A nanobody against a PPC domain-containing protein, one mutation at a time

The target is a PPC domain-containing protein, and the chain used here may be only one domain of it. PPC stands for "plants and prokaryotes conserved", after the organisms in which the domain was first recognised. The binder is a nanobody of 119 residues. Both chains are numbered sequentially from their first residue, so the binder's numbers do not follow an antibody scheme.

Target sequence: MKLTNIYVFRVKPDQELSEAILKYCQAKKISSAIVFSIIGSAKNVELGFLKKLPGKFIKKKFQGPLEIVNGSGTIAQKGDQTLLHAHIQISSEKKSIGGHLISAKIFSTAEVVIGEVDQAIKRVNDKYTGLNELKIE

Starting binder sequence: EVQLQESGGGLVQAGGSLRLSCAASGRSISSFIMGWFRQAPGKEREFVAEITGSDGSTYYADSVKGRFTISRDNAKNTVYLQMNSLKPEDTAVYYCAALDLSVVVTLYWGQGTQVTVSS

Computed backbone of the complex, before any changes:
């Protein structure tokens, strides 16, 4: 698997981070990629936390402003669908927490770095985990 | 899995109106961000409108503000695009999109419906 292109873009105030990433990928015809970096700030964030297998999550909302200290993930395919699986770390000056990125409404900016790859990154349902897991052949 | 099917496209005179429908199957779309995109020949697919699942907030591309209205009927699992004051520049294939904000965020697409606006 080789890196073919690197893309850097900004998500603007009041835009939703997950949606913005997927819309950017659609516009650039990116279907298989690594999300190398997400940094910025958010007005509010929703994170997911895996509690049990098969796939039992809780979701929690956090009010901002919060720093997005780091984020990373994958852009993958399942049939005609494009899937974003990313984790982010958010913080205030006193507390920090990380989890599955569900949504983040941007406060000032988010800067996203995506690396497109030359092989399809796919996801398939895994019977044991009950989740759409990576399949690399 | 969600499958999306658009309908309601066709040929219309400039200044006319059309209503597009997007019927979803497989899952309820009540919590999804639903949207419409369009692609004219030789151009990239562009955003038209979206409606959130949580509070029903709507957003529009500047080129369609005041002319187009997105709405949803969760009981019918369907999203609509009311297009008024149509212009030849609105000629495109219109695609329904569904964004499932979950722990693996998923973007689904419909097959598209042709809208042609004659002058």
């Amino acid at each position: 698997m080789k890196l073919t292109n690197i893309y850097v873009f900004r998500v603007k105030p009041d835009q939703e981070l997950s949606e913005a990433i997927l819309k950017y990928c659609q516009a650039k015809k990116i279907s298989s990629a690594i999300v190398f970096s997400i940094i910025g700030s958010a007005k509010n964030v929703e994170l997911g936390f895996l509690k049990k297998l098969p796939g039992k999550f809780i979701k929690k909302k956090f009010q901002g402003p919060l720093e997005i200290v780091n984020g990373s993930g994958t852009i993958a395919q399942k049939g005609d669908q494009t899937l974003l699986h990313a984790h982010i770390q958010i913080s205030s000056e006193k507390k920090s927490i990380g989890g599955h990125l569900i949504s983040a409404k941007i406060f000032s900016t988010a800067e996203v770095v995506i690396g497109e790859v030359d092989q399809a990154i796919k996801r398939v349902n895994d019977k044991y985990t009950g989740l759409n897991e990576l399949k690399i052949e | 899995e969600v499958q999306l099917q658009e309908s309601g496209g066709g040929l219309v005179q400039a200044g006319g109106s059309l209503r597009l429908s997007c019927a979803a199957s497989g899952r309820s779309i009540s919590s999804f961000i639903m949207g419409w995109f369009r692609q004219a020949p030789g151009k990239e697919r562009e955003f038209v409108a979206e409606i959130t699942g949580s509070d029903g907030s709507t957003y529009y591309a500047d080129s369609v503000k005041g002319r187009f209205t997105i709405s949803r009927d969760n009981a019918k699992n369907t999203v609509y695009l009311q297009m008024n004051s149509l212009k030849p520049e609105d000629t495109a294939v219109y695609y329904c999109a569904a964004l499932d904000l979950s722990v693996v965020v998923t973007l689904y697409w419909g097959q598209g419906t042709q809208v042609t606006v004659s002058s």

The structures and the binding outcomes described here all came from computer prediction; none was measured in a laboratory.

The site combines a helix carrying the target's S18, E19, L22, K23 and Q26 with neighbouring strands that supply K78, Q81 to H85, F57, H100 and I102. It is therefore a mixed surface, with greasy patches bordered by charged and polar groups. In the starting model, the binder's third loop (CDR3), residues L99 to Y108, covered most of it. V103 sat against F57, H100 and I102, while V105 and L107 formed backbone hydrogen bonds with the target's L84 and T82. At the edges, the binder's E1 paired with K78 and its E50 with K23, although E50 also lay close to the like-charged E19.

The first variant carried V104L, in the middle of CDR3. V104 had rested on the target's L83 and H85. V104L: a better binder, by prediction. L104 kept both contacts and also reached R123 and N132, probably because leucine is the longer side chain. This variant became the baseline.

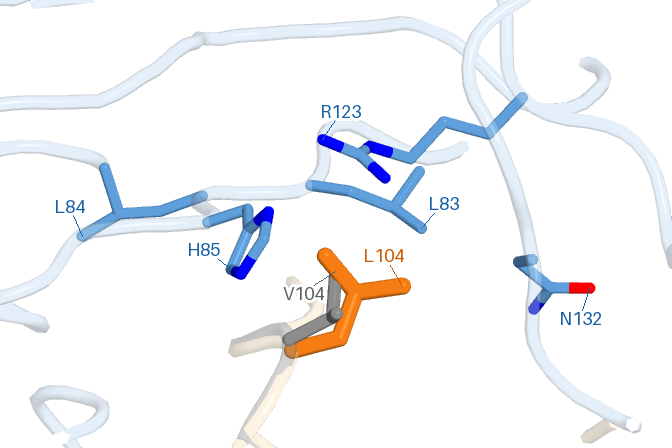
Close-up of V104L, with the old side chain in gray, the new one in orange and the target's L83, L84, H85, R123 and N132 in blue. The close-ups each come from a single predicted structure, whose polar contacts are dashed; only those that persist from model to model count as bonds in the text.

Next came V105T, one residue along. V105 had packed against the target's S18 and L22, and its backbone was hydrogen-bonded to that of L84. Relative to the baseline, V105T probably binds better, according to the model. T105 made the same contacts as the valine. Elsewhere, the binder's E44 now touched K29 and L101 touched E16, while L104 let go of N132. These small shifts do not clearly explain the gain. The mutation was kept.

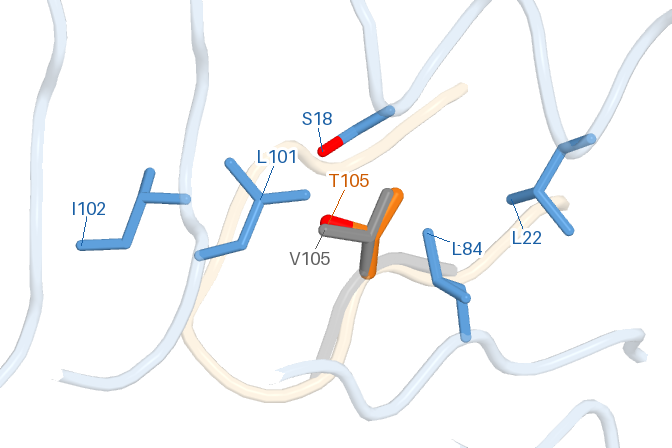
Close-up of V105T, with the target's S18, L22, L84, L101 and I102.

L104I returned to the position changed first, where L104 now lay against the target's L83, H85 and R123. The interface with the target after L104I is predicted to be about as stable as before. I104 held all three contacts and regained N132. Isoleucine and leucine are equally greasy and equal in size, which probably accounts for the similar result. The baseline stayed as it was.

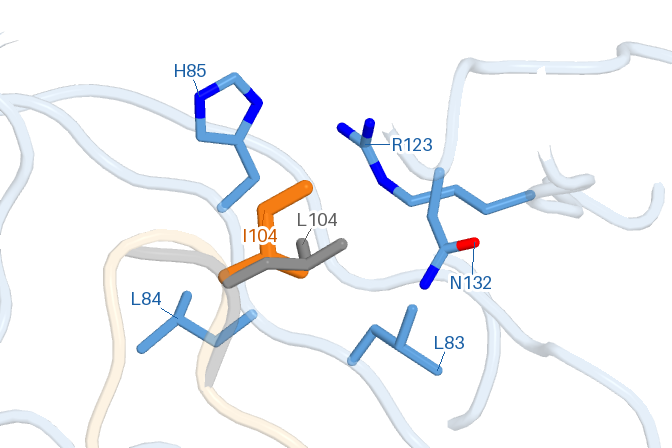
Close-up of L104I, with the target's L83, L84, H85, R123 and N132.

L104Q put a polar side chain in the same place, against the same three target residues. Assuming the binder acquires L104Q, the complex with the target is expected to be about as stable as before. Q104 still touched H85 and formed hydrogen bonds to both the side chain and the backbone of N132, but it gave up L83 and R123. Farther off, L107 gained L22, while E44 lost K29 and L101 lost E16. New polar contacts may have roughly paid for the lost greasy ones. The baseline kept its leucine.

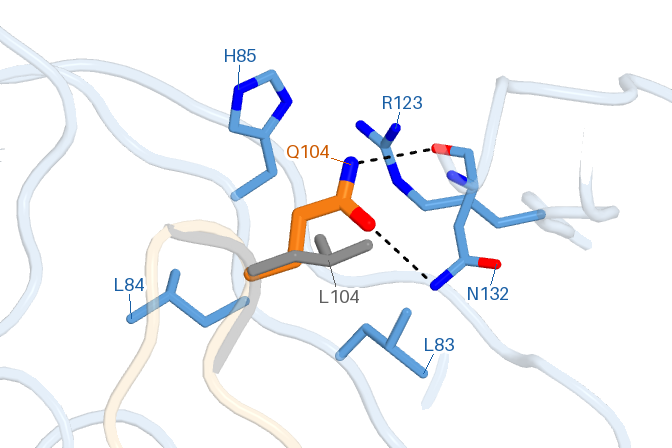
Close-up of L104Q, with the target's L83, L84, H85, R123 and N132.

L99F changed the start of CDR3, where L99 had touched only the target's E19. L99F leaves the binder's predicted hold on the target, versus the baseline, much tighter. F99 covered E19, L22 and K23, and the binder's I33 settled against E19 as well. The broader aromatic ring probably helps by covering more of the helix. This variant became the new baseline.

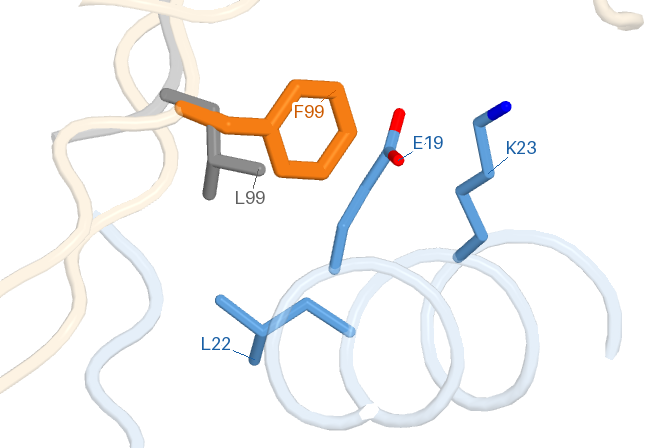
Close-up of L99F, with the target's E19, L22 and K23.

V103R affected the residue sitting against the target's F57, H100 and I102. The V103R variant's grip on the target is predicted to be looser than before. R103 still touched F57 and H100 but lost I102. A long, charged side chain is probably a poor replacement for a compact greasy one on this patch. V103 was retained.

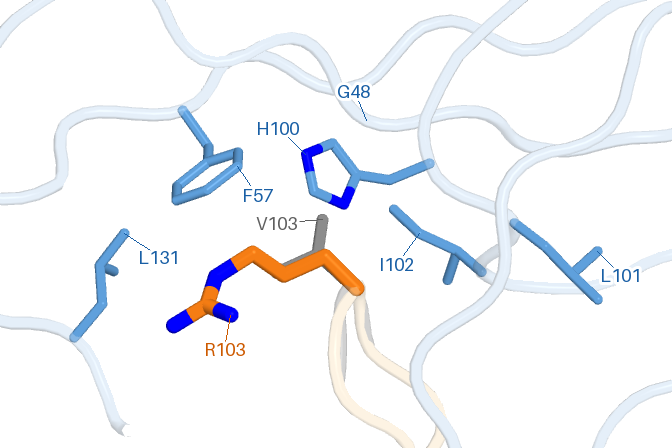
Close-up of V103R, with the target's G48, F57, H100, L101, I102 and L131.

Y108K changed the end of CDR3, where Y108 packed against the target's Q81. Y108K: a much worse binder, by prediction. K108 still touched Q81 and even gained a salt bridge with D80. That new charge pair evidently did not compensate in the model, perhaps because the tyrosine's aromatic ring was gone. The baseline was unchanged.

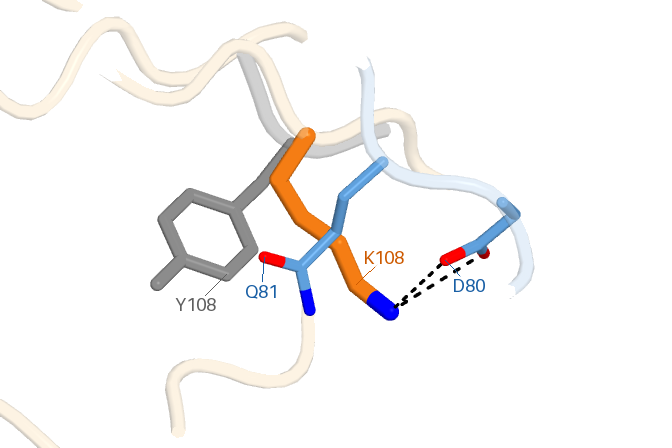
Close-up of Y108K, with the target's D80 and Q81.

L107A trimmed a residue whose recorded contact in the baseline was a backbone hydrogen bond with the target's T82. Relative to the baseline, L107A probably binds far worse, the model suggests. A107 kept that bond and touched L22. Around it the framework resettled: F37 moved from Q26 to K23, E44 exchanged its contact with K29 for a salt bridge with K28, and R45 packed on Q26 instead of hydrogen bonding to it through its backbone. The loss of greasy bulk is the likeliest cause. L107 stayed.

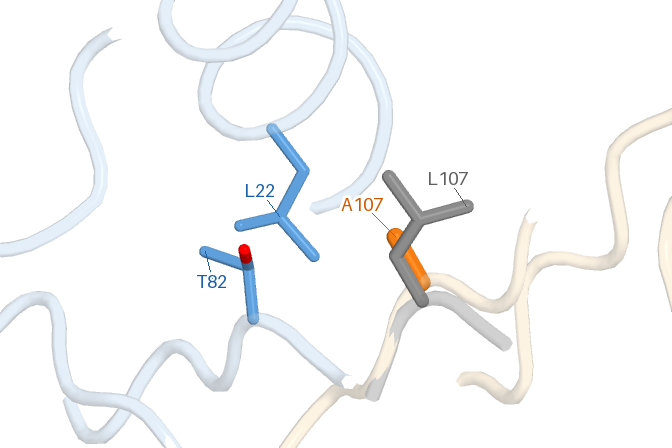
Close-up of L107A, with the target's L22 and T82.

T106V replaced a threonine that packed on the target's Q81. The interface with the target after T106V is predicted to be far less stable. The model could not settle on a placement for this variant, so there are no new contacts to interpret. Valine is close to threonine in size but has no hydroxyl, so the lost polarity may matter. The variant was set aside.

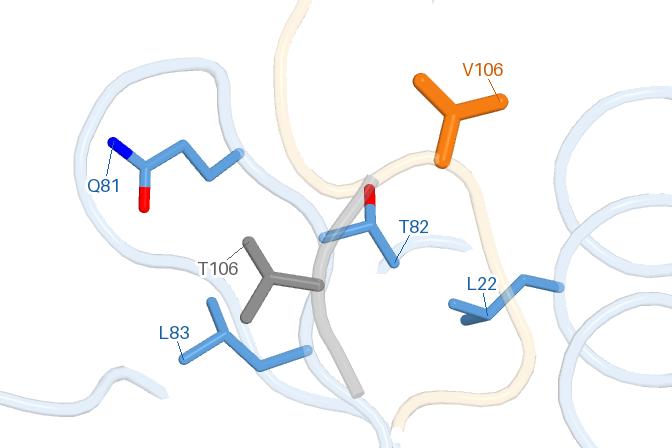
Close-up of T106V, the variant laid onto the earlier design's pose, with the target's L22, Q81, T82 and L83.

L107F enlarged the side chain at 107, where the baseline leucine had its backbone bond to the target's T82. Assuming the binder acquires L107F, the complex with the target is expected to be much less stable. F107 touched L22 and Q26, but the backbone bond disappeared, as did E1's hydrogen bond to Q81. The ring is probably too large to fit without disturbing its surroundings. The baseline did not change.

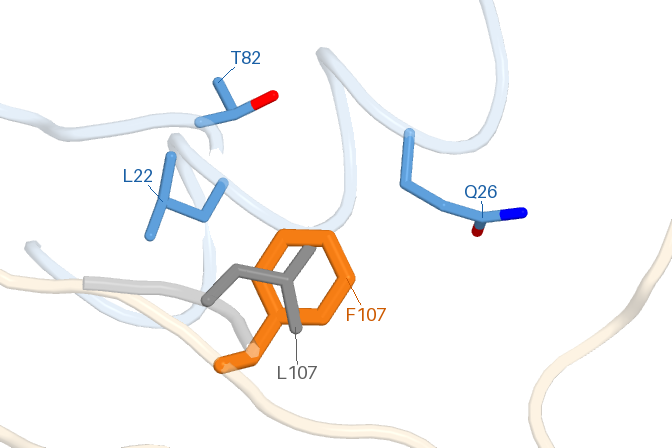
Close-up of L107F, with the target's L22, Q26 and T82.

L107E placed a negative charge at that position, again in exchange for the leucine bonded through its backbone to the target's T82. L107E leaves the binder's predicted hold on the target, versus the baseline, much looser. No reliable arrangement emerged from the model. A charged side chain probably suits this spot poorly, next to the greasy L22. The leucine remained.

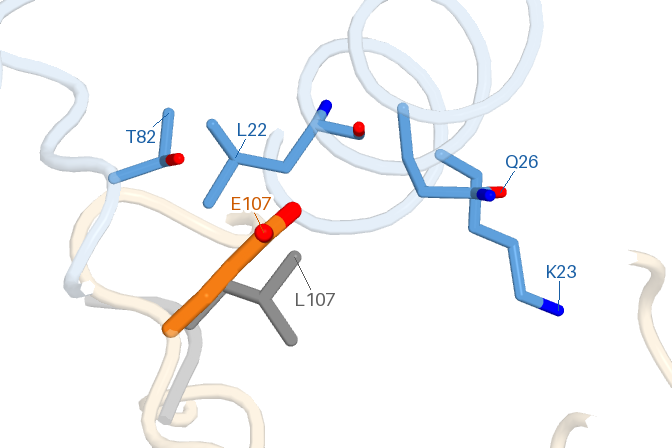
Close-up of L107E, the variant laid onto the earlier design's pose, with the target's L22, K23, Q26 and T82.

T106Y put a large aromatic residue where T106 had packed on the target's Q81. The T106Y variant's grip on the target is predicted to be far looser than before. The binder took up a different pose, in which Y106 had no lasting contact with the target. Tyrosine is much bulkier than threonine and may simply not fit. T106 was kept.

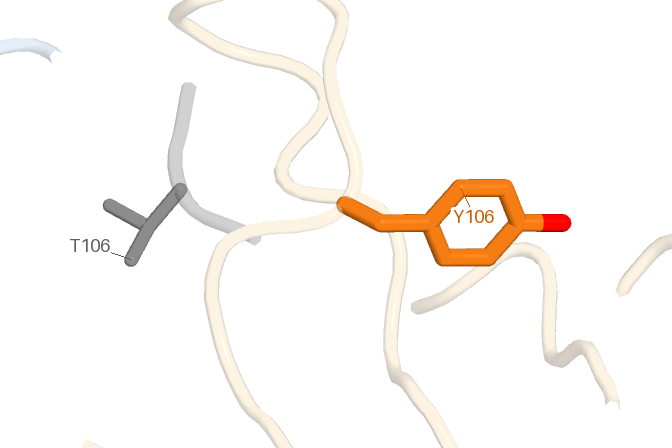
Close-up of T106Y, the old binder laid onto the new pose, with no target residue close enough to be drawn.

I33L was a subtle mutation in CDR1, where I33 lay against the target's E19. I33L: a worse binder, by prediction. L33 made the same contact, so the contacts do not explain the drop. The baseline kept its isoleucine.

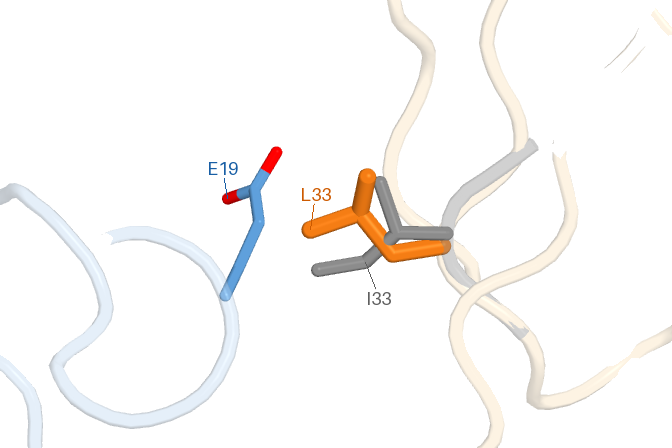
Close-up of I33L, with the target's E19.

L107I tested a side chain of the same size and greasiness at 107, where the leucine's backbone bonded to that of the target's T82. Relative to the baseline, L107I probably binds worse, in the model's estimate. I107 touched L22 but lost the backbone bond. T106 left Q81 and its side chain bonded to the backbone of T82 instead, while E1 lost its bond to Q81 and F99 its contact with L22. The different branching of isoleucine may have disturbed the local fit. The mutation was not carried forward.

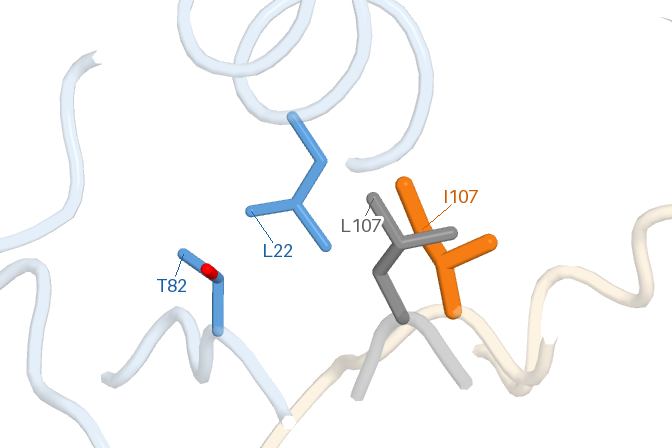
Close-up of L107I, with the target's L22 and T82.

F99E replaced the phenylalanine covering the target's E19, L22 and K23. The interface with the target after F99E is predicted to be far less stable. The model offered no dependable pose. Glutamate loses the greasy ring and brings a negative charge towards E19, which probably repels it. F99 stayed.

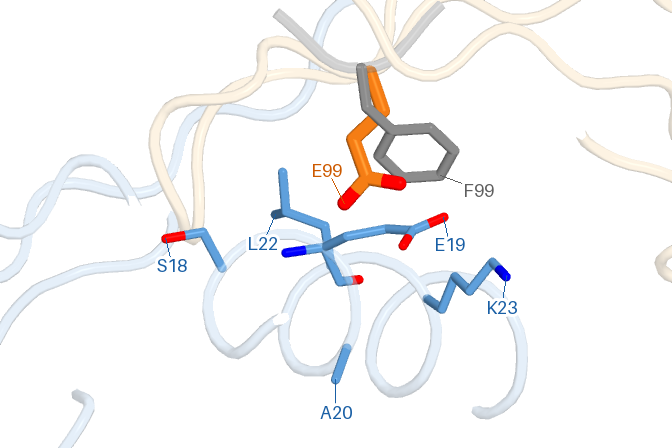
Close-up of F99E, the variant laid onto the earlier design's pose, with the target's S18, E19, A20, L22 and K23.

S102P changed a CDR3 residue that made only glancing contact with the target's L101 and I102. Assuming the binder acquires S102P, the complex with the target is expected to be much less stable. Again no trustworthy pose resulted. With so little contact to lose, the likelier cause is proline's rigid ring restricting the loop. The serine was retained.

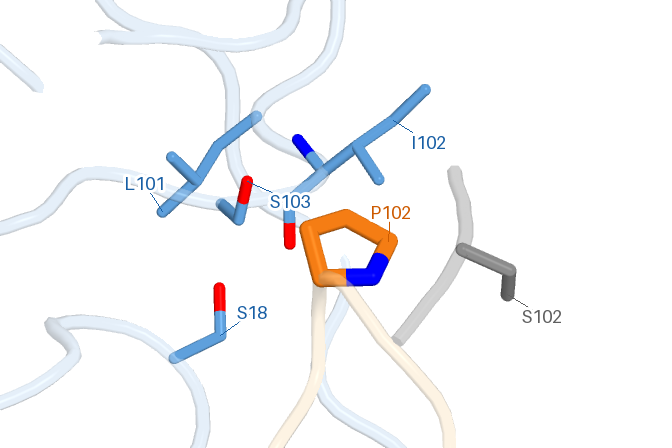
Close-up of S102P, the variant laid onto the earlier design's pose, with the target's S18, L101, I102 and S103.

Y108R returned to the tyrosine packed on the target's Q81. Y108R leaves the binder's predicted hold on the target, versus the baseline, much looser. R108 still packed on Q81 and added a hydrogen bond to it, yet lost ground just as lysine had. Both replacements are long, positively charged and without an aromatic ring, so the ring probably matters here. The baseline stood.

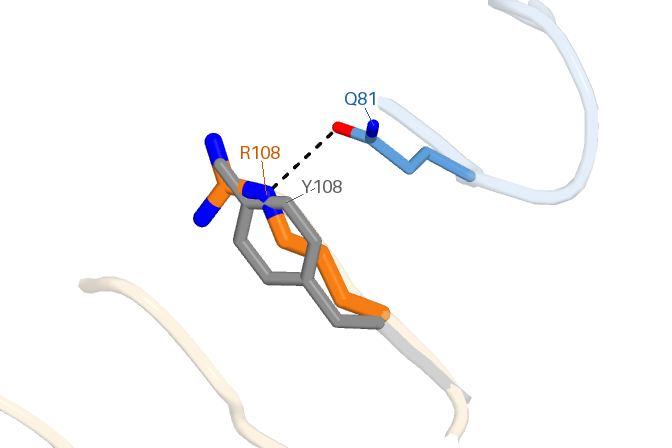
Close-up of Y108R, with the target's Q81.

The overall best was therefore the variant combining V104L, V105T and L99F, predicted to bind far better than the starting design.

Final binder sequence: EVQLQESGGGLVQAGGSLRLSCAASGRSISSFIMGWFRQAPGKEREFVAEITGSDGSTYYADSVKGRFTISRDNAKNTVYLQMNSLKPEDTAVYYCAAFDLSVLTTLYWGQGTQVTVSS

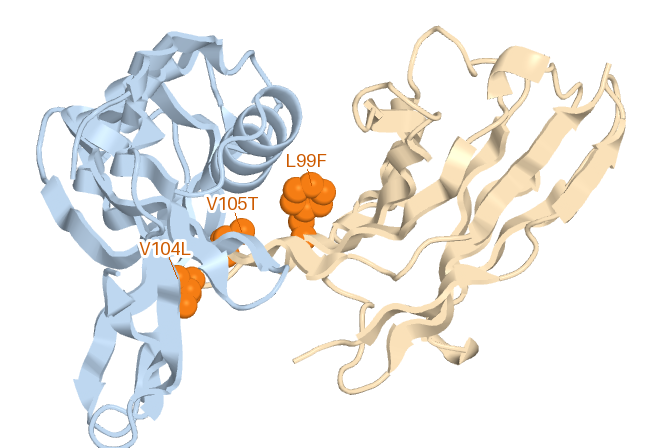
The whole final complex, with the target in pale blue, the binder in pale orange and the side chains that differ from the start as orange spheres.

Taken together, the predictions favor a binder that lays a mostly greasy CDR3 across the target's helix and adjoining strands. Position 99 wants a broad aromatic side chain over E19, L22 and K23, not a negative charge. Position 103 favors a compact greasy residue against F57, H100 and I102 over arginine. Position 104 is forgiving: leucine, isoleucine and glutamine came out alike, and leucine beat the shorter valine. At 105, threonine was preferred to valine, for reasons the contacts leave open. Positions 106 to 108 look strict. Threonine was favored at 106 over both valine and tyrosine, and leucine at 107 over smaller, larger, charged and differently branched residues. Tyrosine was favored at 108 over lysine and arginine, even though each gained a polar contact. Isoleucine at 33 was preferred to leucine, and proline at 102 is best avoided. The charge pairs of E1 with K78 and E50 with K23 persisted in the final model, but no variant tested them directly.